Side-chain changes in a minibinder for the leucine-responsive regulatory protein

This site on the leucine-responsive regulatory protein of Gammaproteobacteria poses an awkward chemical problem. Its helices and loops present mostly lysine, arginine, glutamine and serine, with only scattered nonpolar side chains. Such a surface is comfortable in water, and a binder has to compensate each polar group that it covers. Our binder is a helical miniprotein of 94 residues.

Target sequence: MQKRIEALETQGIITGYTVRVKPGVEHNRIRAWMCVAVEGTKAQSVLQQLRGEPAVFTLHTTNGKWDILLEIRTDSLESFDKILGRIRRIAGISNTETSIQLSTHKA

Starting binder sequence: RRLLRDFADKAVKLMEKYAGNEDAFEEFFDEHNDIMQDFIAKIEKAAEEGDADAEADLEIGYEINYHIGRNVLKYLAAPDGGKLFKAAVEAIMQ

All the structures here are computed, and every effect on binding is estimated from those models rather than measured. Each trial makes one mutation in the running best, which is replaced only when a variant ranks above it. At the outset, helix 2 of the binder spans the target from K82 and R86, past P54, to Q49 and K42, while helix 3 meets the target's Q48 and R51.

In trial 1, E26Y is predicted to weaken binding greatly. The binder's E26, on helix 2, lies against target K82 and forms a salt bridge with R86. With tyrosine there, the binder has no reliable placement on the target. The likely cost is the negative charge, which suits those basic neighbours.

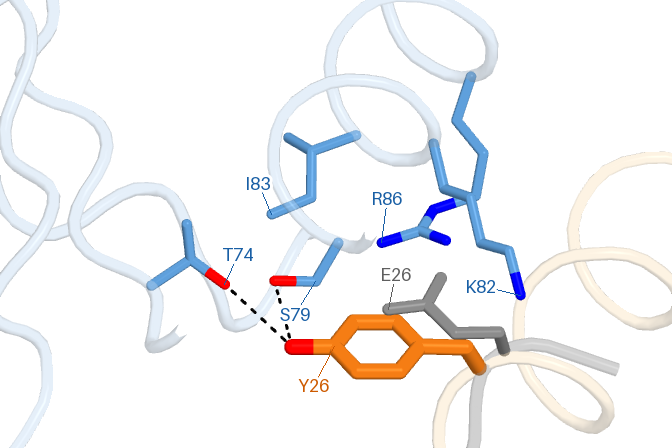
E26Y near target K82, I83 and R86, with the old side chain in gray, the new one in orange and target residues in blue. Here and below, any dashes link polar atoms that lie close in one sampled model; the description keeps to bonds found in a majority of the models.

Carrying K74R, the binder in trial 2 is about level with the running best in predicted binding. Neither lysine nor arginine at this helix 3 position keeps a consistent hold on the target. The binder shifts and its Q37 comes against target I90, to no clear benefit, so the lysine stays.

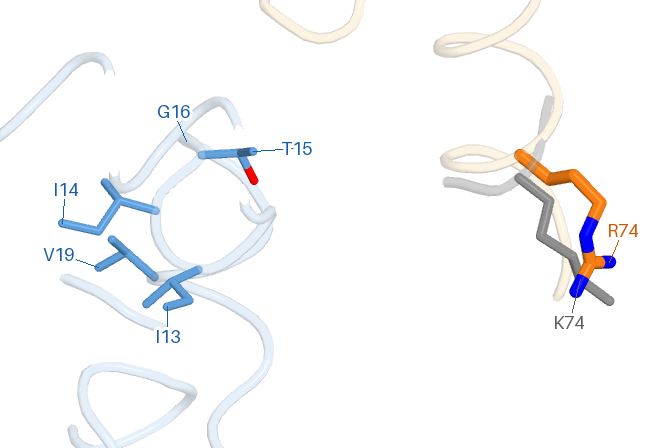
K74R, with target residues I13 to G16 and V19.

The sequence containing I40Y, in trial 3, is modelled as binding far more loosely. I40 on helix 2 rests against target Q49, whereas the tyrosine variant cannot be placed with confidence. I suspect that a compact aliphatic side chain fits against the glutamine where a long aromatic one has too little room.

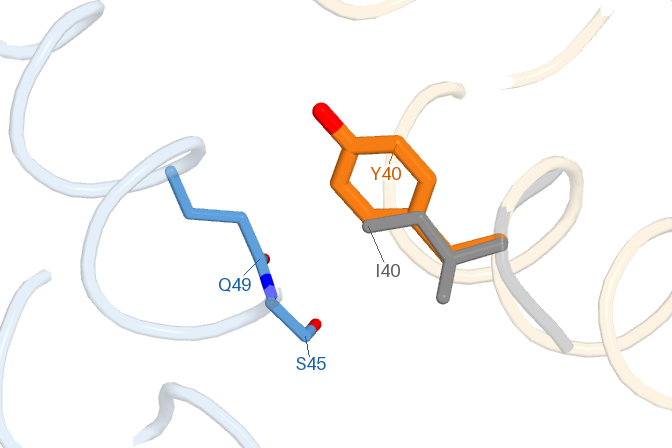
I40Y laid onto the earlier design's pose, beside target S45 and Q49.

Once E63V is in the sequence, in trial 4, affinity is expected to be lower. E63 on helix 3 has no stable partner on the target, yet valine leaves the arrangement of the complex uncertain. The contacts do not explain this loss.

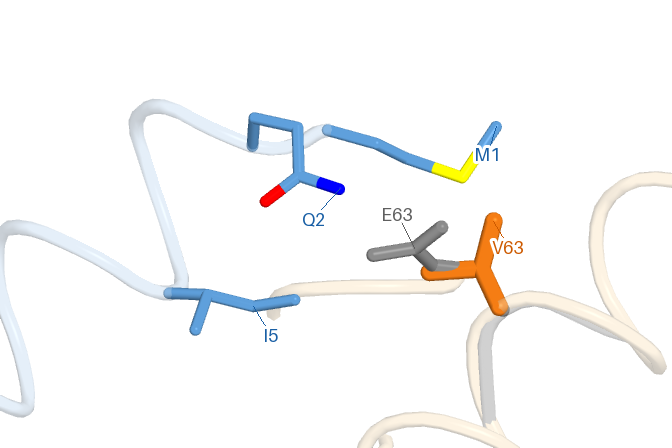
E63V laid onto the earlier design's pose, with target M1, Q2 and I5.

Swapped into the running best in trial 5, E26R severely impairs predicted binding. The glutamate's contact with target K82 and salt bridge to R86 give way to a complex with no dependable geometry. Arginine presumably repels these residues, but neutral tyrosine also fares badly, so the missing carboxylate is the simplest explanation for both.

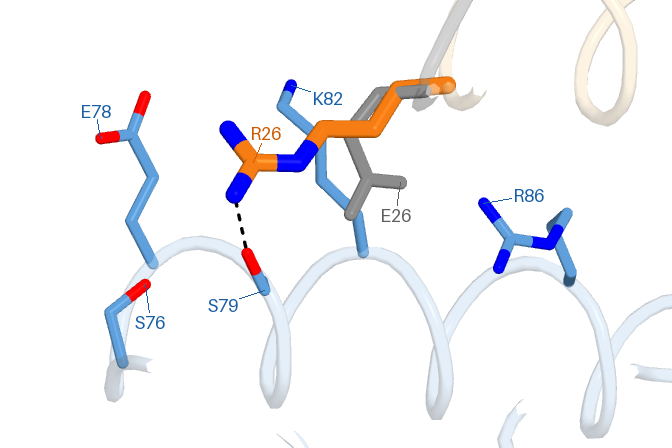
E26R, with target E78, S79, K82 and R86.

In trial 6, the calculations leave binding essentially unchanged by K74S. The short serine, like the lysine, makes no lasting contact with the target, which suggests that neither length nor charge matters much here. The starting design is still the running best.

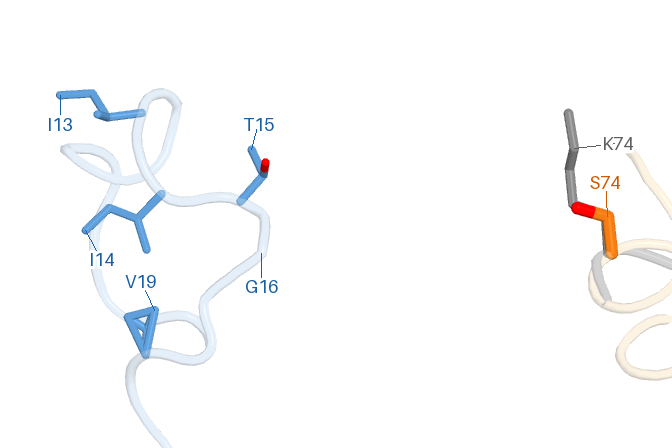
K74S, with target residues I13 to G16 and V19.

With F29M, the binder in trial 7 is greatly improved in predicted binding. On helix 2, phenylalanine and methionine both lie against target P54 and R86, and the variant adds a contact between binder Q37 and target I90. Since position 29 keeps its partners, the difference is probably one of fit: a flexible thioether chain can follow the proline ring and the arginine's aliphatic stem more readily than a rigid phenyl ring. F29M is carried forward.

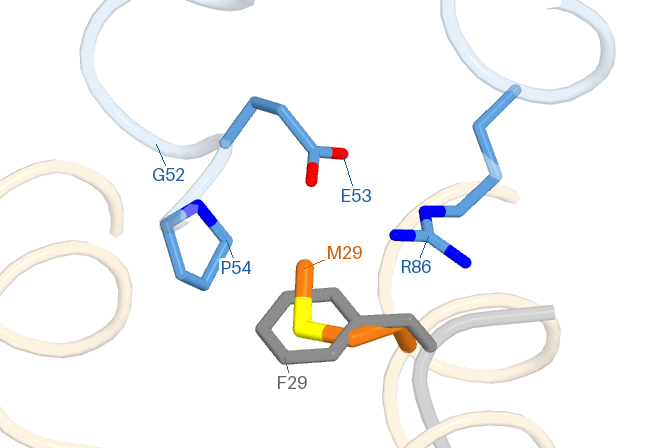
F29M among target G52, E53, P54 and R86.

The sequence containing K74P, in trial 8, is predicted to bind about as tightly as the running best. In this background the binder's K74 touches target I13, and proline touches I14 instead. Proline usually disturbs a helix, so the position seems very tolerant. The mutation is not kept.

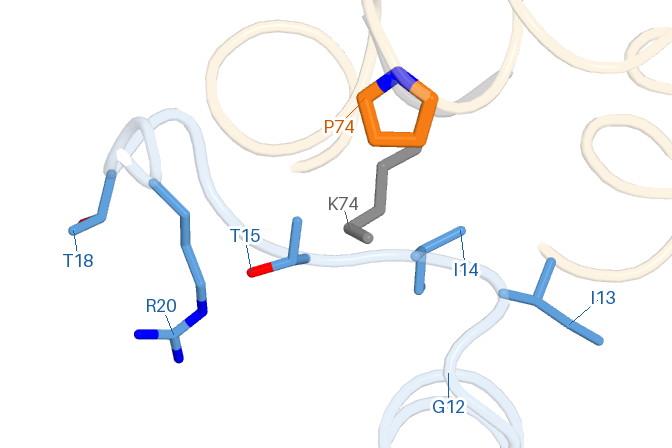
K74P, with target I13, I14 and their neighbours.

With N33Q in place, in trial 9, computed affinity is higher. N33 on helix 2 only grazes target R86. Glutamine, one methylene longer, hydrogen-bonds to the R86 backbone and to R89, and lies along both arginines. Binder D30 also gains a salt bridge to target R86, although Q37 loses its contact with target I90. The extra reach apparently brings the amide within bonding distance, and N33Q joins F29M in the running best.

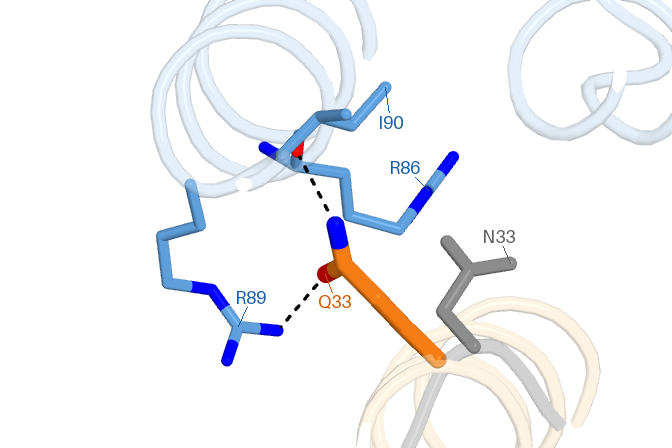
N33Q beside target R86, R89 and I90.

Introduced in trial 10, E27D does not appreciably alter predicted binding. Although it follows E26 on helix 2, position 27 does not steadily engage the target with either acid. Adjacent residues point about 100 degrees apart around a helix, so they can have very different roles. The glutamate stays.

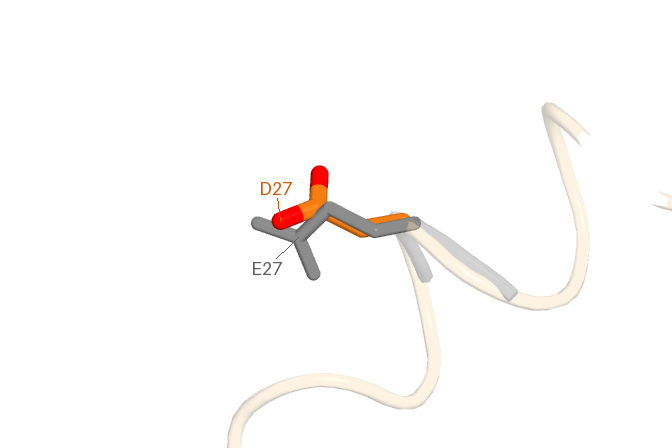
E27D, with no target residue close enough to be drawn.

In trial 11, Q33A is predicted to weaken binding. Alanine still touches target R86, and binder D30 gains some packing against that arginine, but the hydrogen bonds to the R86 backbone and R89 are gone, as is the packing along R89. Taken with the asparagine, this suggests that the position needs both an amide and the length to deliver it. Q33 is retained.

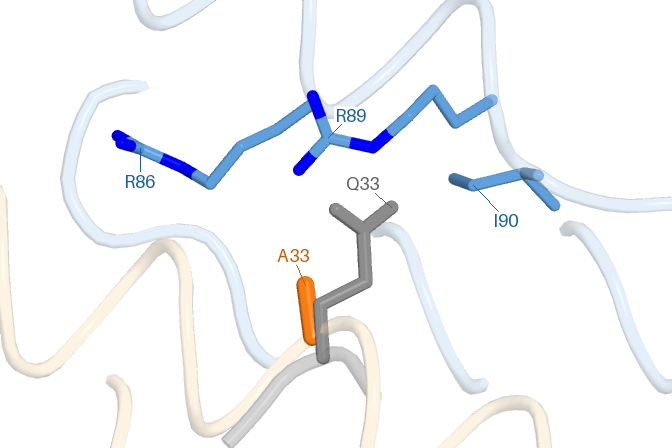
Q33A beside target R86, R89 and I90.

Carrying N71W, the binder in trial 12 is roughly unchanged in modelled binding. Neither the asparagine on helix 3 nor the much larger tryptophan settles against the target. Added hydrophobic surface presumably earns nothing without a partner to bury it, and the mutation is left out.

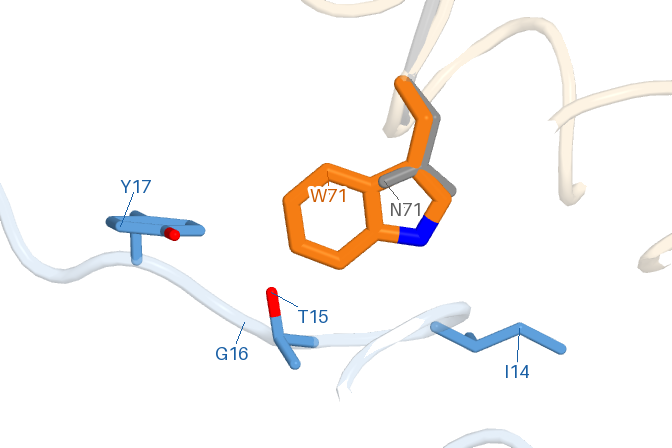
N71W, with the old binder laid onto the new pose and target I14 to Y17 drawn.

The sequence containing N65S, in trial 13, is expected to bind more loosely. N65 on helix 3 hydrogen-bonds to the backbone of target Q48, while serine merely brushes G52. A hydroxyl can make such a bond in principle, but serine is probably too short to do it from here.

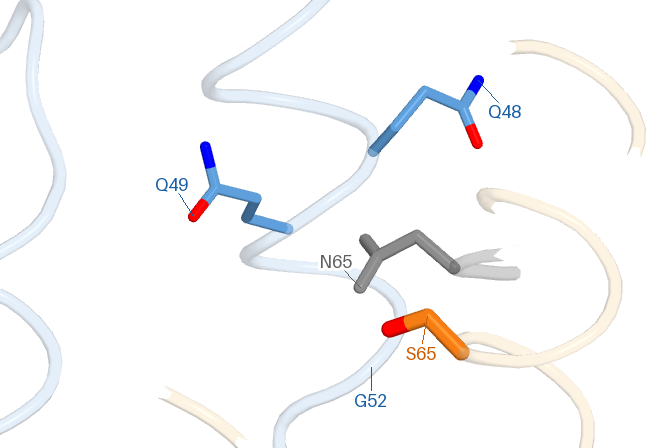
N65S near target Q48, Q49 and G52.

Once Y66Q is introduced, in trial 14, predicted affinity is much lower. Y66 on helix 3 leans against target R51, and an aromatic ring is generally a good partner for arginine. The glutamine variant sits differently on the target, with Q66 touching F57 and hydrogen-bonding to its backbone. I read that new bond as part of a poorer arrangement, adopted when the ring is no longer there to locate the helix.

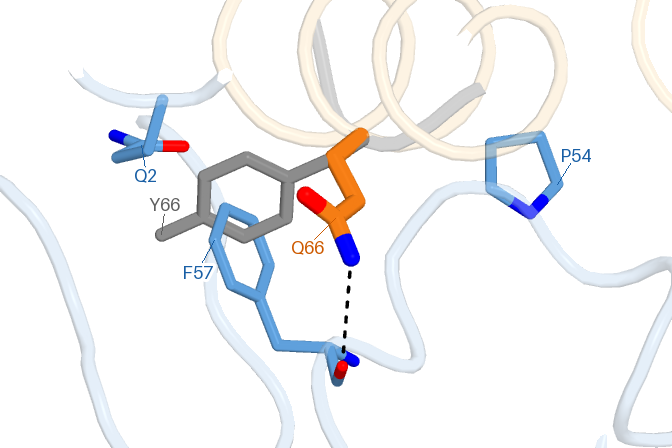
Y66Q, with the old binder laid onto the new pose and target Q2, P54 and F57 drawn.

Swapped into the running best in trial 15, Y62T sharply impairs computed binding. Both side chains on helix 3 contact target Q48, so the partner alone does not account for the drop. Threonine may cover much less of the glutamine than a broad ring does, and its beta branch is less favourable in a helix.

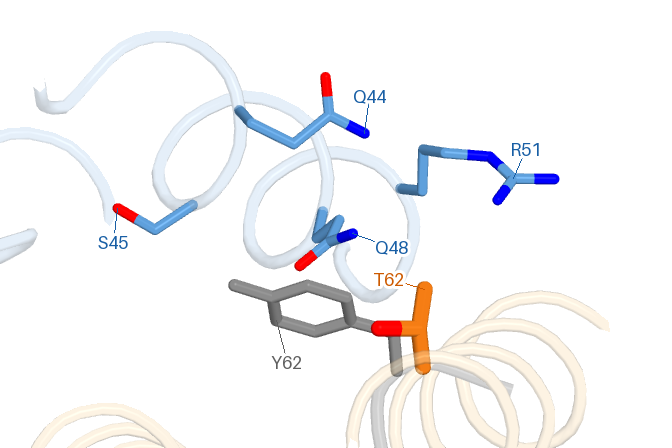
Y62T, with target Q44, S45, Q48 and R51.

In trial 16, R70M is predicted to weaken binding by a wide margin. R70 on helix 3 has no persistent target contact. Methionine meets target R29, R73 and T74, but with the binder in a different placement altogether. The arginine's contacts do not tell us why it matters, and its role may be indirect.

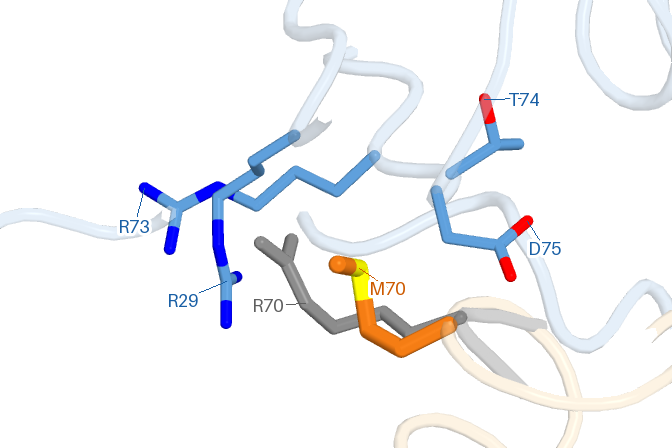
R70M, with the old binder laid onto the new pose and target R29, R73, T74 and D75 drawn.

With Q37W, the binder in trial 17 falls below the running best in predicted binding. Q37 on helix 2 touches target Q49 and hydrogen-bonds to the backbone at R89 and A91. Tryptophan keeps no regular contact at all. This stretch of backbone seems to suit a slender amide, able to both donate and accept hydrogen bonds, better than a bulky indole.

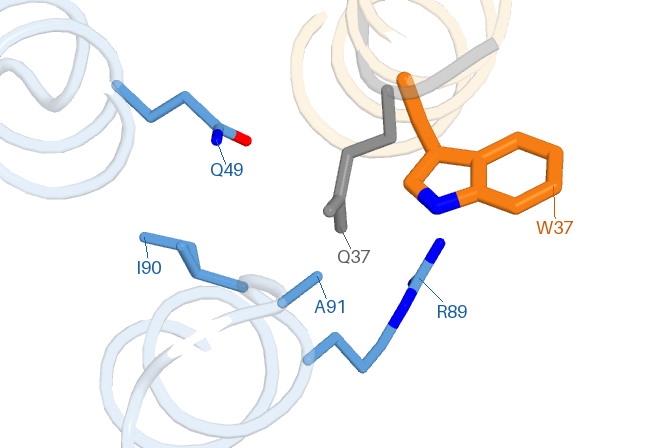
Q37W, with target Q49, R89, I90 and A91.

The sequence containing F25V, in trial 18, is predicted to bind more tightly. F25 on helix 2 sits against target P54, which valine hardly reaches. Elsewhere, binder E26 gains contact with target S79 and binder D30 with R86, while Q33 loses its packing along target R89. Removing the ring may let the helix settle with its acids better placed. F25V is carried forward with F29M and N33Q.

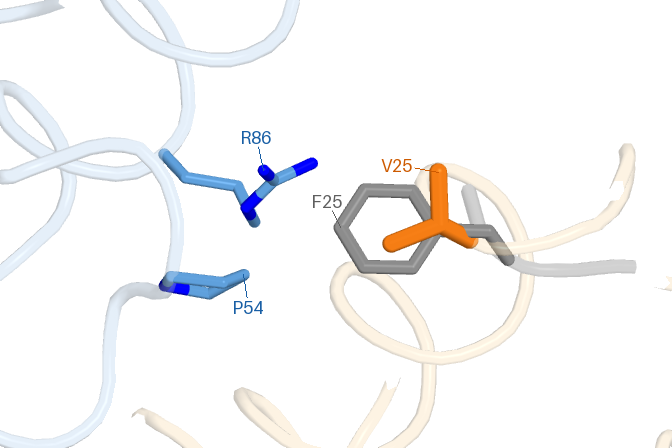
F25V beside target P54 and R86.

Once E44I is in the sequence, in trial 19, affinity is expected to be far lower. E44 on helix 2, salt-bridged to target K42 in the starting design, only skims it in the running best, and isoleucine makes an equally slight contact with Q48. The binder shifts, its E26 leaves target S79, and its Q37 loses the backbone hydrogen bonds to target R89 and A91. Even a loose attraction to K42 may help keep the helix in register, and E44 stays.

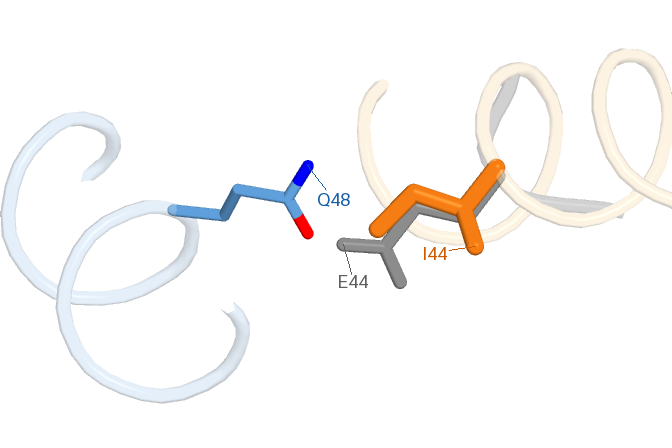
E44I, with the old binder laid onto the new pose and target Q48 drawn.

The best design overall is that of trial 18, combining F25V, F29M and N33Q. It ranks far above the start, and its interface is predicted with confidence.

Final binder sequence: RRLLRDFADKAVKLMEKYAGNEDAVEEFMDEHQDIMQDFIAKIEKAAEEGDADAEADLEIGYEINYHIGRNVLKYLAAPDGGKLFKAAVEAIMQ

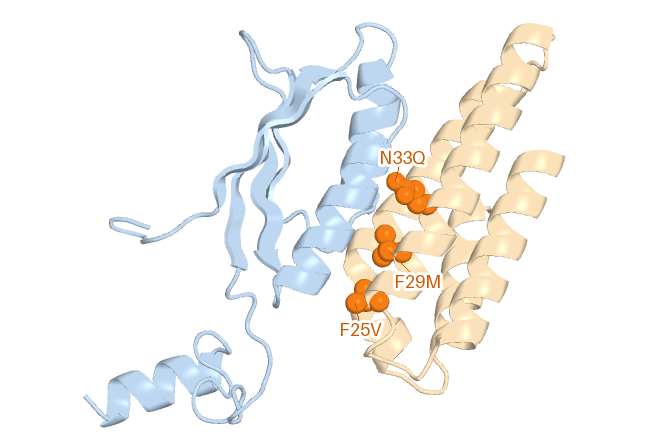
The whole final complex, with the target in pale blue, the binder in pale orange and the side chains that differ from the start as orange spheres.

Against this target, the predictions favour a helix 2 that offers acids to the basic residues and amides to the backbone. Binder E26 pairs with target R86, despite lying near the like charge of E53, and D30 pairs with R86 and R89, though position 30 is not itself varied. Glutamines at binder positions 33 and 37 reach the target backbone at R86, R89 and A91. The preferred nonpolar side chains are modest in size: valine at 25, flexible methionine at 29 against target E53, P54 and R86, and isoleucine at 40 against Q49.

On helix 3, the models favour tyrosines at 62 and 66 against target Q48 and R51, and asparagine at 65 for the Q48 backbone, with the untested V72 also touching target P54. They favour keeping the binder's charged E44, E63 and R70 too, although these show little or no direct contact, whereas positions 27, 71 and 74 are indifferent to the mutations tried. They argue against losing the acid at 26, putting aromatic bulk at 25, 29, 37 or 40, shortening the side chains at 33 or 65, and trading the tyrosines at 62 or 66 for smaller polar residues.